Mutating an antibody Fv against a bacterial HicB-like antitoxin

Target, a HicB-like antitoxin domain-containing protein: MKTFILKVVLAEEEDGRWSASIPALSGCSSWGYSKQEALDNIKDAAEIYIEDMIDSGEGIPAPSDKLEVMEEPAVAVSL

Starting antibody: VH: EVQLQQSGPELEKPGASVKISCKASGYRFKRDLMNWVKQSNGKSLEWIGNIFTYKGSASYNQKFKGRATLTVDKSSSTAYMQLKSLTSEDSAVYYCARKVQRLNAMDYWGQGTTLTVSS VL: DIQMTQSPASLSASVGETVTITCRASKNVFSFLAWYQQKQGKSPQLLVYNADNLAEGVPSRFSGSGSGTQFSLKINSLQPEDFGSYYCQHNVLYIATFGGGTKLEIK

Predicted complex (target, then binder):
């Protein structure tokens, strides 16, 4: 099992929507009508994106300053 | 090879409901977005909504919210679109289409299901 | 909501000509725009993704360009098999919007 830790860019748009994107995954973006919805959506987008990369034979995303790959089970903690 | 096989043509009366199926094969039906698209008069394409197959959560075009219901059956790799309170304006071809996330596009389309609503 | 305005609605051209179809977004969509071709009686087929990348198997006479709110699909040296309908689409995770379409007919 691999765990991916991804940097997310969030923005409140002029129309009150929240946009989210993942710089390490080109084209991986979503929207929500709240900040939490945008975060939930971008997590879903990333899961789908990475699964599609694996299915297509491109392999997993490479580690970078915007993406960490954990080879063992991992948790994220926010304070 | 990815394939999306839709159920056959439907003939319905106004006020009825219809449920169209889309069976997926050739990939893991695990984490993807199945989209539904309406095509009226062989011309306009309208996005109805999509469903995240892993969670079963759906998002809808506001025009169809309340009338369309998207579901999945993971055990049979099948997505469903139900449309209720049919009118003649619902006569169209309906497509399922899988989003390929790395392309931000719908690269895999079903063959389409024709719905005719007439009195 | 993001709206996609596609023009022209119809276009007549001869084999060998070059045509351009345009698509305008009501809000910045960056490069998240796709183009589809639909031949009579068939499902739509992806031509271009992320504004300017050709899908697998698409001839090099097709090209996409643009970003932000202005996008174009160009077809060089039209072939008989290129006649049909063309659609632009903005597509993100839980939102998709099609342009109104362009019907390309033999002159």
């Amino acid at each position: 099992m691999k765990t991916f830790i991804l940097k997310v860019v969030l923005a409140e748009e002029e129309d009150g929507r929240w946009s989210a994107s993942i710089p390490a995954l080109s084209g991986c973006s979503s929207w929500g009508y709240s900040k939490q919805e945008a975060l939930d959506n971008i997590k879903d987008a990333a899961e789908i994106y990475i699964e599609d990369m694996i299915d297509s034979g491109e392999g997993i995303p490479a580690p970078s300053d915007k993406l960490e790959v954990m080879e063992e089970p991992a948790v994220a903690v926010s304070l | 090879e990815v394939q999306l096989q839709q159920s056959g043509p439907e003939l319905e009366k106004p006020g009825a409901s219809v449920k169209i199926s889309c069976k997926a094969s050739g990939y893991r039906f695990k984490r993807d977005l199945m989209n539904w698209v309406k095509q009226s008069n062989g011309k306009s394409l309208e996005w109805i909504g999509n469903i995240f197959t892993y969670k079963g959560s759906a998002s809808y075009n506001q025009k169809f919210k309340g009338r369309a219901t998207l579901t999945v059956d993971k055990s049979s790799s099948t997505a469903y679109m139900q449309l209720k309170s049919l009118t003649s304006e619902d006569s169209a071809v309906y497509y399922c289409a899988r989003k390929v996330q790395r392309l931000n596009a719908m690269d895999y389309w079903g063959q389409g299901t024709t719905l005719t609503v007439s009195s | 909501d993001i709206q996609m305005t596609q023009s022209p609605a119809s276009l007549s051209a001869s084999v060998g000509e070059t045509v351009t179809i345009t698509c305008r977004a009501s809000k910045n969509v960056f490069s998240f725009l796709a183009w589809y071709q639909q031949k009579q009686g068939k499902s739509p087929q992806l031509l271009v993704y992320n504004a300017d990348n050709l899908a697998e198997g698409v001839p090099s006479r097709f090209s996409g360009s643009g970003s932000g709110t202005q996008f174009s699909l160009k077809i060089n040296s039209l072939q008989p098999e290129d006649f049909g309908s063309y659609y632009c689409q903005h597509n993100v995770l839980y939102i998709a919007t099609f342009g109104g379409g362009t019907k390309l007919e033999i002159k």

The site combines an acidic helical face (Asp44, Glu47, Glu51, Asp52, Asp55), the nonpolar surfaces of Ala45, Ile48 and Tyr49, and a strand bearing Ser29, Ser30 and Trp31. Antibody residues are marked heavy or light and numbered sequentially along each chain; unmarked residues belong to the target. All structures and binding outcomes are computed, and none has been tested experimentally. The starting antibody is the first lead.

1. Changing heavy Arg31 to Tyr and light Tyr94 to Phe is predicted to weaken binding. The arginine, in CDR-H1, forms salt bridges with Glu47 and Glu51, and the CDR-L3 tyrosine hydrogen-bonds to Asp44. Neither replacement can keep those bonds, and the candidate has no reliable pose.

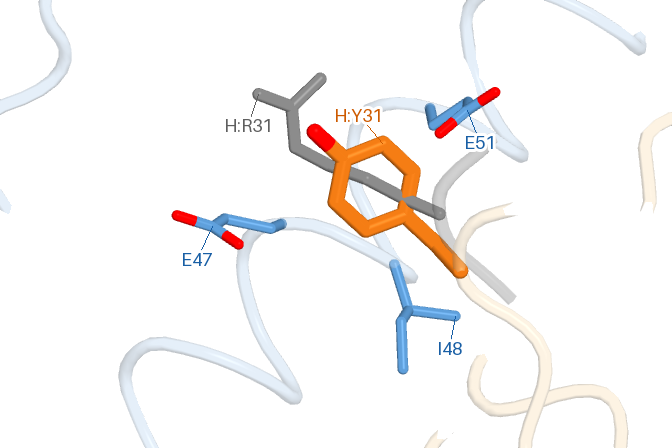
Heavy Arg31 to Tyr beside Glu47, Ile48 and Glu51, with the old side chain gray, the new one orange and target residues blue. The close-ups each come from a single predicted structure, whose polar contacts are dashed; the text follows the consensus of the predictions, so the two can differ.

2. With heavy Leu33 to Asn and light Leu93 to Met, the modelled interaction gets much weaker. Heavy Leu33 rests against Ile48, while light Leu93 meets Ser30, Asn41 and Ala45. The new placement is uncertain, but a polar amide probably suits Ile48 poorly.

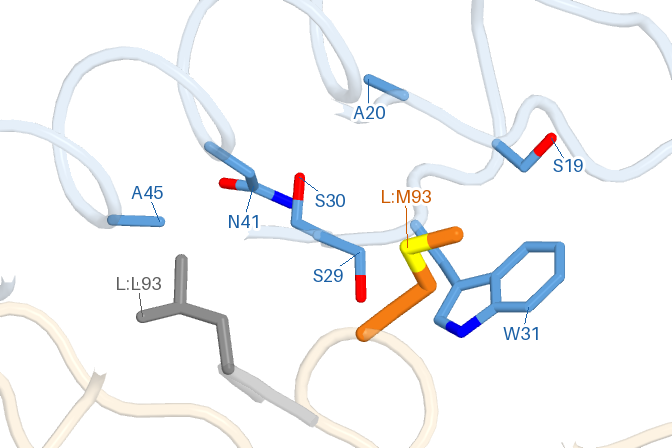
Light Leu93 to Met, overlaid on the earlier pose near Ser30, Asn41 and Ala45.

3. Heavy Arg28 to Ser with heavy Lys30 to Arg is predicted to strengthen binding. In CDR-H1, serine replaces salt bridges to Glu51 and Asp55 with hydrogen bonds. Heavy Arg30 lies against Glu51, which lysine only grazed, and heavy Tyr27 gains contact with Asp55. The loop may fit the helix more closely, and this candidate becomes the current lead.

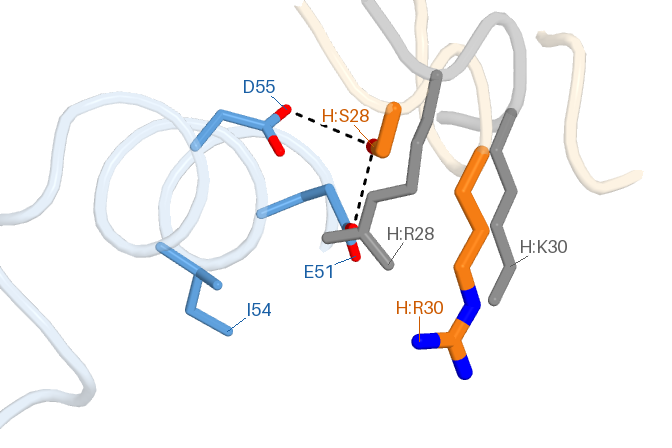
Heavy Arg28 to Ser and Lys30 to Arg near Glu51 and Asp55.

4. Combining heavy Arg98 to Leu, light Leu93 to Asn and light Ile95 to Ser is predicted to diminish binding sharply. No dependable pose emerges. The mutations remove a CDR-H3 salt bridge to Asp52 and put polar groups where nonpolar ones met Ala45 and Trp31; any of these could matter.

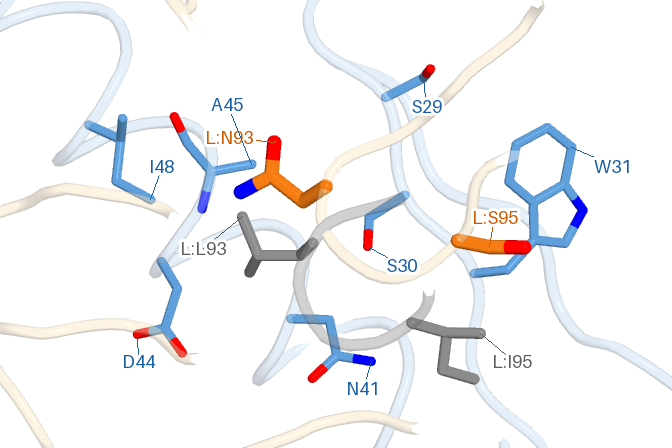
Light Leu93 to Asn and Ile95 to Ser near Trp31, Asn41 and Ala45.

5. Heavy Arg31 to Tyr, heavy Phe52 to Tyr and light Ser31 to Phe together are predicted to weaken binding greatly. The charge facing Glu47 and Glu51 goes, the CDR-H2 ring against Asp44 and Ile48 gains a hydroxyl, and a CDR-L1 position without steady contact becomes bulky. Without a trustworthy pose, the cause stays open.

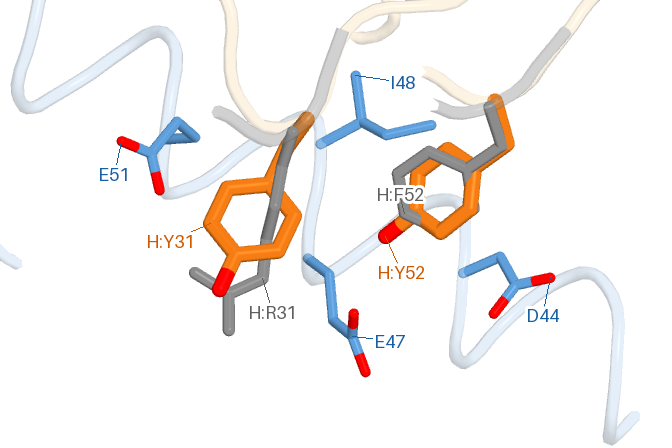
Heavy Arg31 to Tyr and Phe52 to Tyr, overlaid on the earlier pose near Asp44, Glu47, Ile48 and Glu51.

6. For heavy Phe52 to Tyr with light Tyr94 to Phe, the modelled interaction gets weaker. Heavy Tyr52 keeps the ring's contacts and adds a hydrogen bond to Glu47, but light Phe94 loses Asp44. Heavy Tyr27 and Ser28 also lose contacts with Asp55. The losses seem to outweigh the new bond.

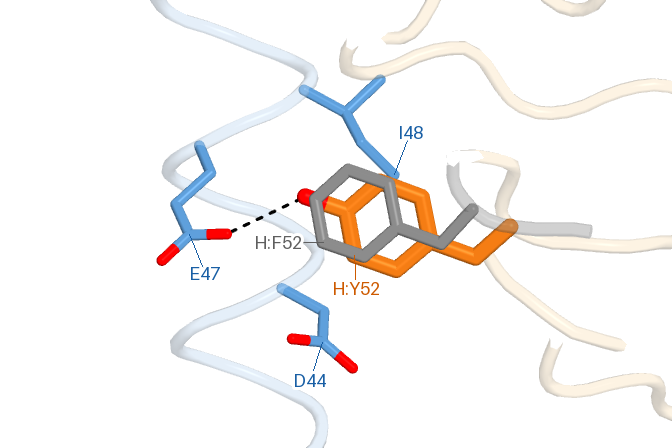
Heavy Phe52 to Tyr beside Asp44, Glu47 and Ile48.

7. Heavy Phe52 to Arg plus light Val92 to His is predicted to diminish binding severely. The original residues lie against Ile48 and Trp31 respectively, and the candidate cannot be placed with confidence. Although arginine complements nearby acids, it may replace the ring poorly over Ile48.

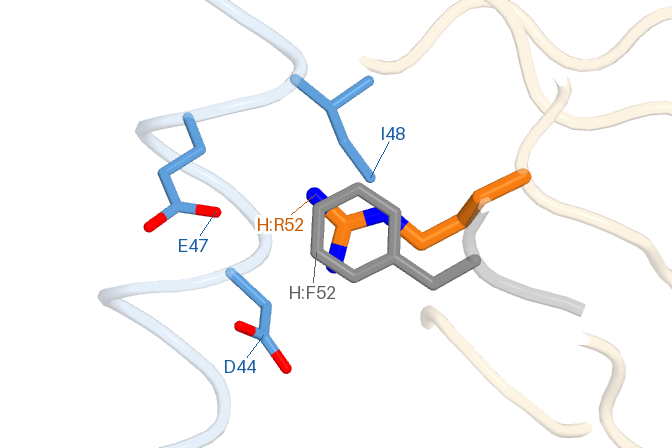
Heavy Phe52 to Arg beside Asp44, Glu47 and Ile48.

8. Pairing heavy Arg31 to Tyr with light Phe32 to Ala is predicted to weaken binding. The tyrosine still touches Glu47 and Glu51, without salt bridges, while alanine gives up CDR-L1 contacts with Ser29 and Trp31. Heavy Arg102 gains contact with Asp52 and Met53, but heavy Tyr27 and Ser28 lose interactions with Asp55.

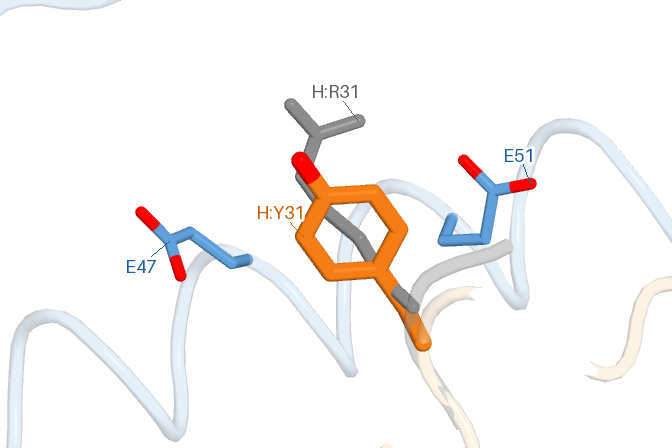
Heavy Arg31 to Tyr beside Glu47 and Glu51.

9. The modelled interaction gets weaker with light Leu93 to Tyr and light Tyr94 to Leu. The relocated tyrosine reaches Ser30 and Ile48 and takes over the hydrogen bond to Asp44, but the new leucine only brushes Asn41. The same Asp55 contacts disappear again. Wider reach at one position apparently fails to cover losses elsewhere.

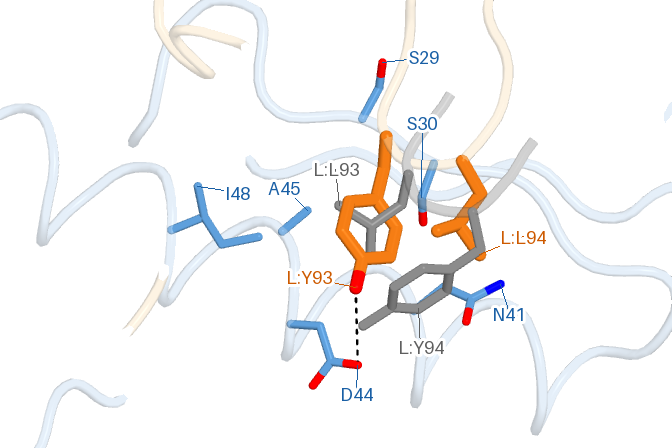
Light Leu93 to Tyr and Tyr94 to Leu near Ser30, Asn41, Asp44 and Ile48.

10. Mutating heavy Arg31, Phe52 and Lys99 all to Tyr is predicted to boost binding greatly. Heavy Tyr31 lies along Glu47 and Glu51, and heavy Tyr52 hydrogen-bonds to Glu47, perhaps compensating for a lost salt bridge. Light Val92 gains Ser30, while light Leu93 leaves Asp44 and heavy Ser28 loses a hydrogen bond to Asp55.

Heavy position 99, in CDR-H3, has no steady target contact before or after, so contacts do not explain the size of the gain. Candidate 5 shares the other two tyrosines, suggesting that context matters, but it also alters light Ser31 and so isolates nothing. All three mutations enter the current lead.

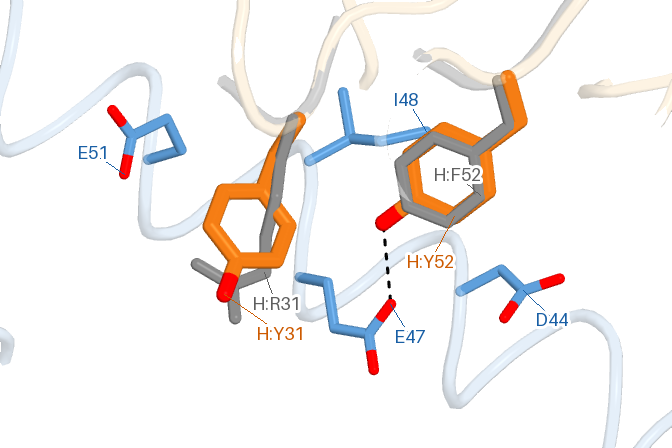
Heavy Arg31 to Tyr and Phe52 to Tyr near Asp44, Glu47, Ile48 and Glu51.

11. Light Ser31 to Phe with light Leu93 to Gly is predicted to weaken binding substantially. The phenylalanine finds no steady partner, and glycine forfeits Asn41 and Ala45, plausibly leaving a gap. Heavy Tyr31 picks up Leu79, but heavy Arg102 loses its salt bridge to Glu58.

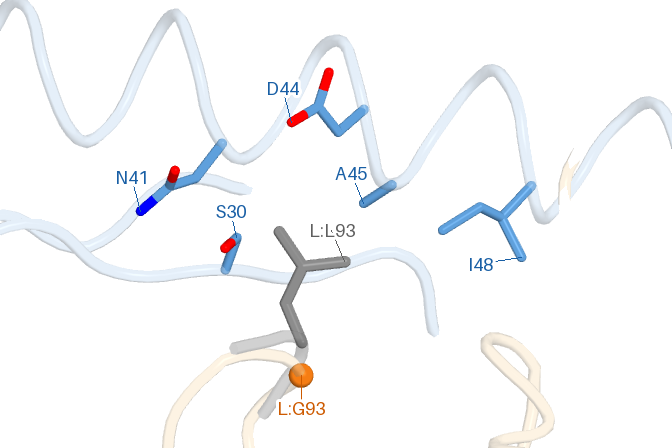
Light Leu93 to Gly near Asn41 and Ala45.

12. Heavy Arg30 to Tyr and light Val92 to Trp are together predicted to diminish binding. The arginine's salt bridge to Glu51 in the current lead is lost, and tryptophan finds only valine's partners, Ser30 and Trp31. Heavy Tyr31 again reaches Leu79 while the Glu58 bridge breaks. Lost charge pairing is a likely cost.

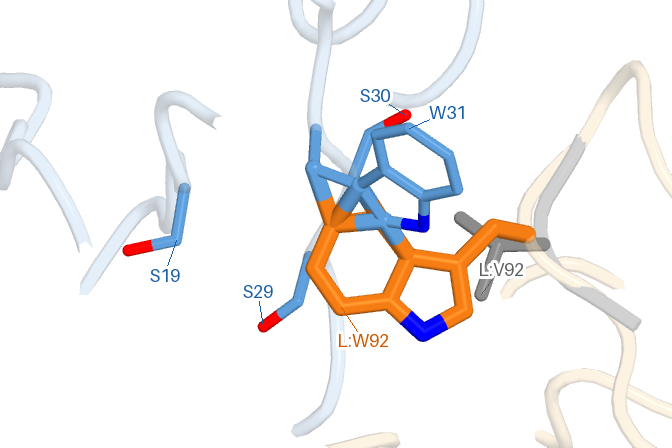
Light Val92 to Trp beside Ser30 and Trp31.

13. When heavy Leu33 and heavy Lys55 both become Tyr, the modelled interaction gets far weaker. No pose is convincing. Tyrosine cannot reproduce the CDR-H2 lysine's salt bridge to Asp44, and a ring may crowd the space where leucine meets Ile48.

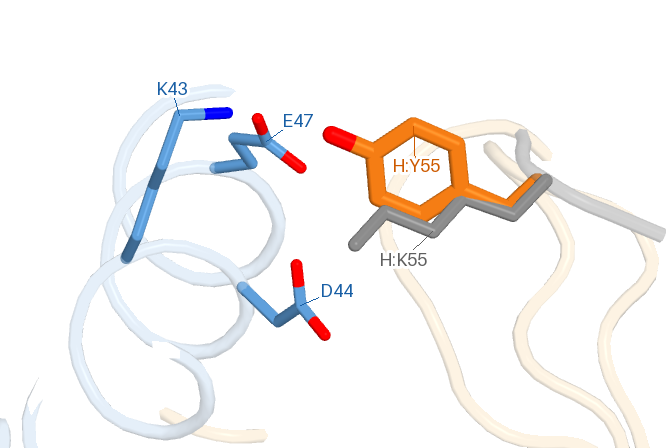
Heavy Lys55 to Tyr, overlaid on the earlier pose near Lys43, Asp44 and Glu47.

14. Heavy Leu33 to His with light Leu93 to Ile is predicted to weaken binding. Histidine still touches Ile48, and isoleucine adds Asp44 and Ile48 to leucine's partners. However, heavy Arg98 loses its salt bridge to Asp52, which may matter more than the added contact.

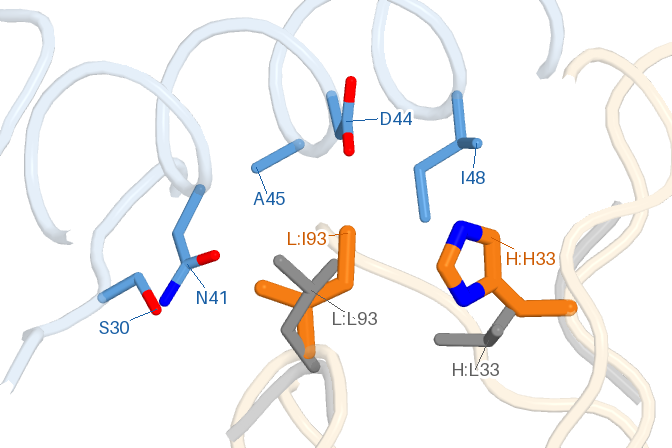
Light Leu93 to Ile and heavy Leu33 to His near Asn41, Asp44, Ala45 and Ile48.

15. Three light mutations, Ser31 to Phe, Phe32 to Ala and Tyr94 to Phe, are predicted to diminish binding. The new CDR-L1 ring does not take over the lost contacts with Ser29 and Trp31. Light Phe94 touches Asn41 and Asp44 but has no hydroxyl for hydrogen bonding, and the heavy Arg98 bridge to Asp52 also goes.

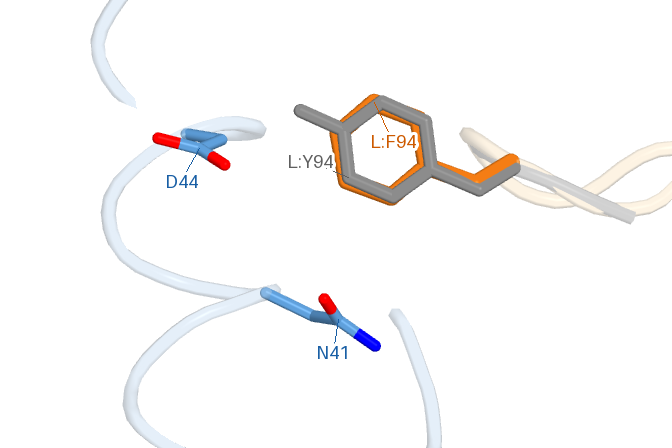
Light Tyr94 to Phe beside Asn41 and Asp44.

16. With heavy Ser28 to Gly, heavy Tyr31 to Phe and heavy Asn104 to Asp, the modelled interaction gets much weaker. The pose is unresolved. Glycine lacks the hydroxyl available to Glu51, phenylalanine offers Glu47 and Glu51 a less polar ring, and aspartate brings negative charge to an acidic target at a CDR-H3 position that only skims Gly27 and Ser29.

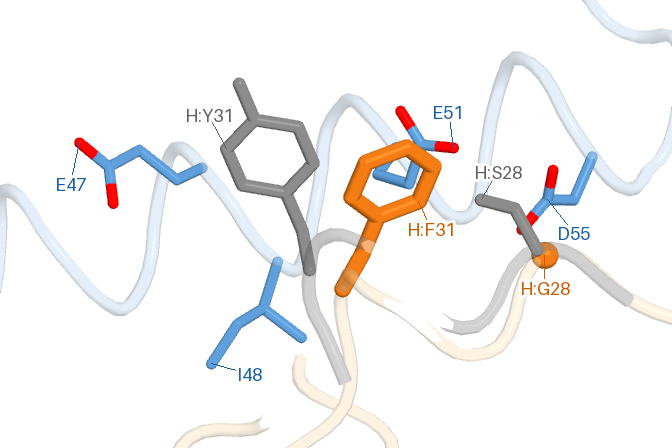
Heavy Tyr31 to Phe and Ser28 to Gly, overlaid on the earlier pose near Glu47, Glu51 and Asp55.

17. Heavy Phe29 to Met, heavy Asp32 to Ser and light Leu93 to Gly are jointly predicted to weaken binding. Neither heavy position touches the target steadily, before or after, and glycine trades Asn41 and Ala45 for a glancing contact with Trp31. Light Tyr94 gains a hydrogen bond to the Ala45 backbone, but heavy Leu33 loses Ile48, heavy Arg98 loses Asp52 and light Ile2 loses Trp31, suggesting a shifted interface.

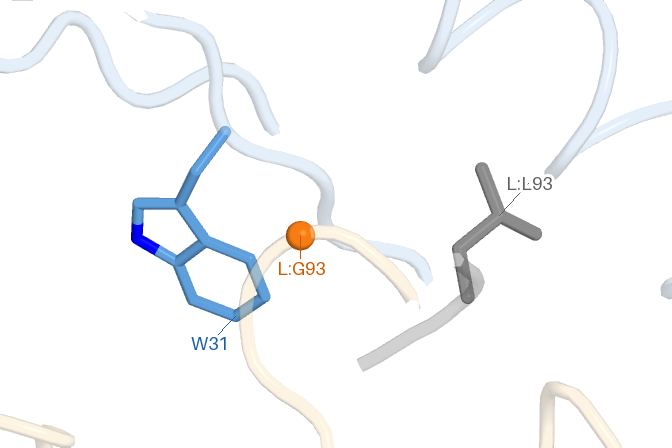
Light Leu93 to Gly near Trp31, with the old antibody overlaid on the new pose.

Candidate 10 is the best overall, carrying heavy Ser28, Arg30, Tyr31, Tyr52 and Tyr99 with the original light chain. It is predicted to bind far more strongly than the starting antibody, and its modelled interface is moderately confident.

Final antibody: VH: EVQLQQSGPELEKPGASVKISCKASGYSFRYDLMNWVKQSNGKSLEWIGNIYTYKGSASYNQKFKGRATLTVDKSSSTAYMQLKSLTSEDSAVYYCARYVQRLNAMDYWGQGTTLTVSS VL: DIQMTQSPASLSASVGETVTITCRASKNVFSFLAWYQQKQGKSPQLLVYNADNLAEGVPSRFSGSGSGTQFSLKINSLQPEDFGSYYCQHNVLYIATFGGGTKLEIK

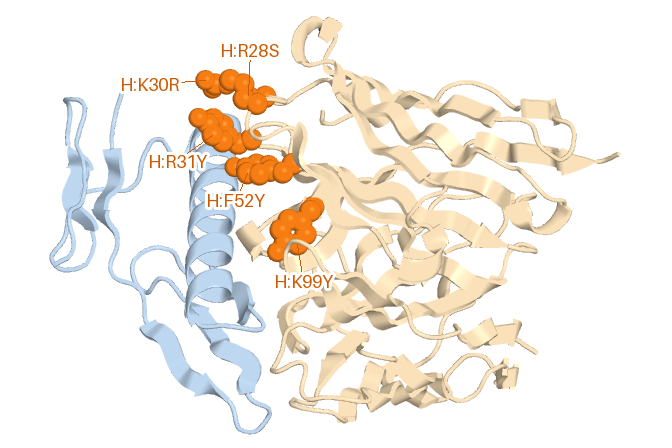
The final complex, with the target pale blue, the antibody pale orange and mutated side chains as orange spheres.

The predictions favor positive charges at particular points along the acidic face: heavy Arg30 for Glu51, Lys55 for Asp44, Arg98 for Asp52, and Arg102 for Asp52 and Glu58. Neutral polar residues serve elsewhere, with heavy Ser28 bonding to Glu51 and Asp55, heavy Tyr52 to Glu47, and light Tyr94 to Asp44. Heavy Tyr31 and Tyr52 are favored only in the combination that includes heavy Tyr99.

The predictions also favor close packing, with heavy Leu33, Tyr52 and Gln101 around Ile48, light Leu93 against Asn41 and Ala45, and light Phe30, Phe32, Val92 and Ile95 around Trp31. They argue against shrinking these contact residues, making the nonpolar ones polar, removing the light Tyr94 hydroxyl or adding bulk that finds no new partner. Since every candidate combines mutations, these preferences remain inferences about individual positions.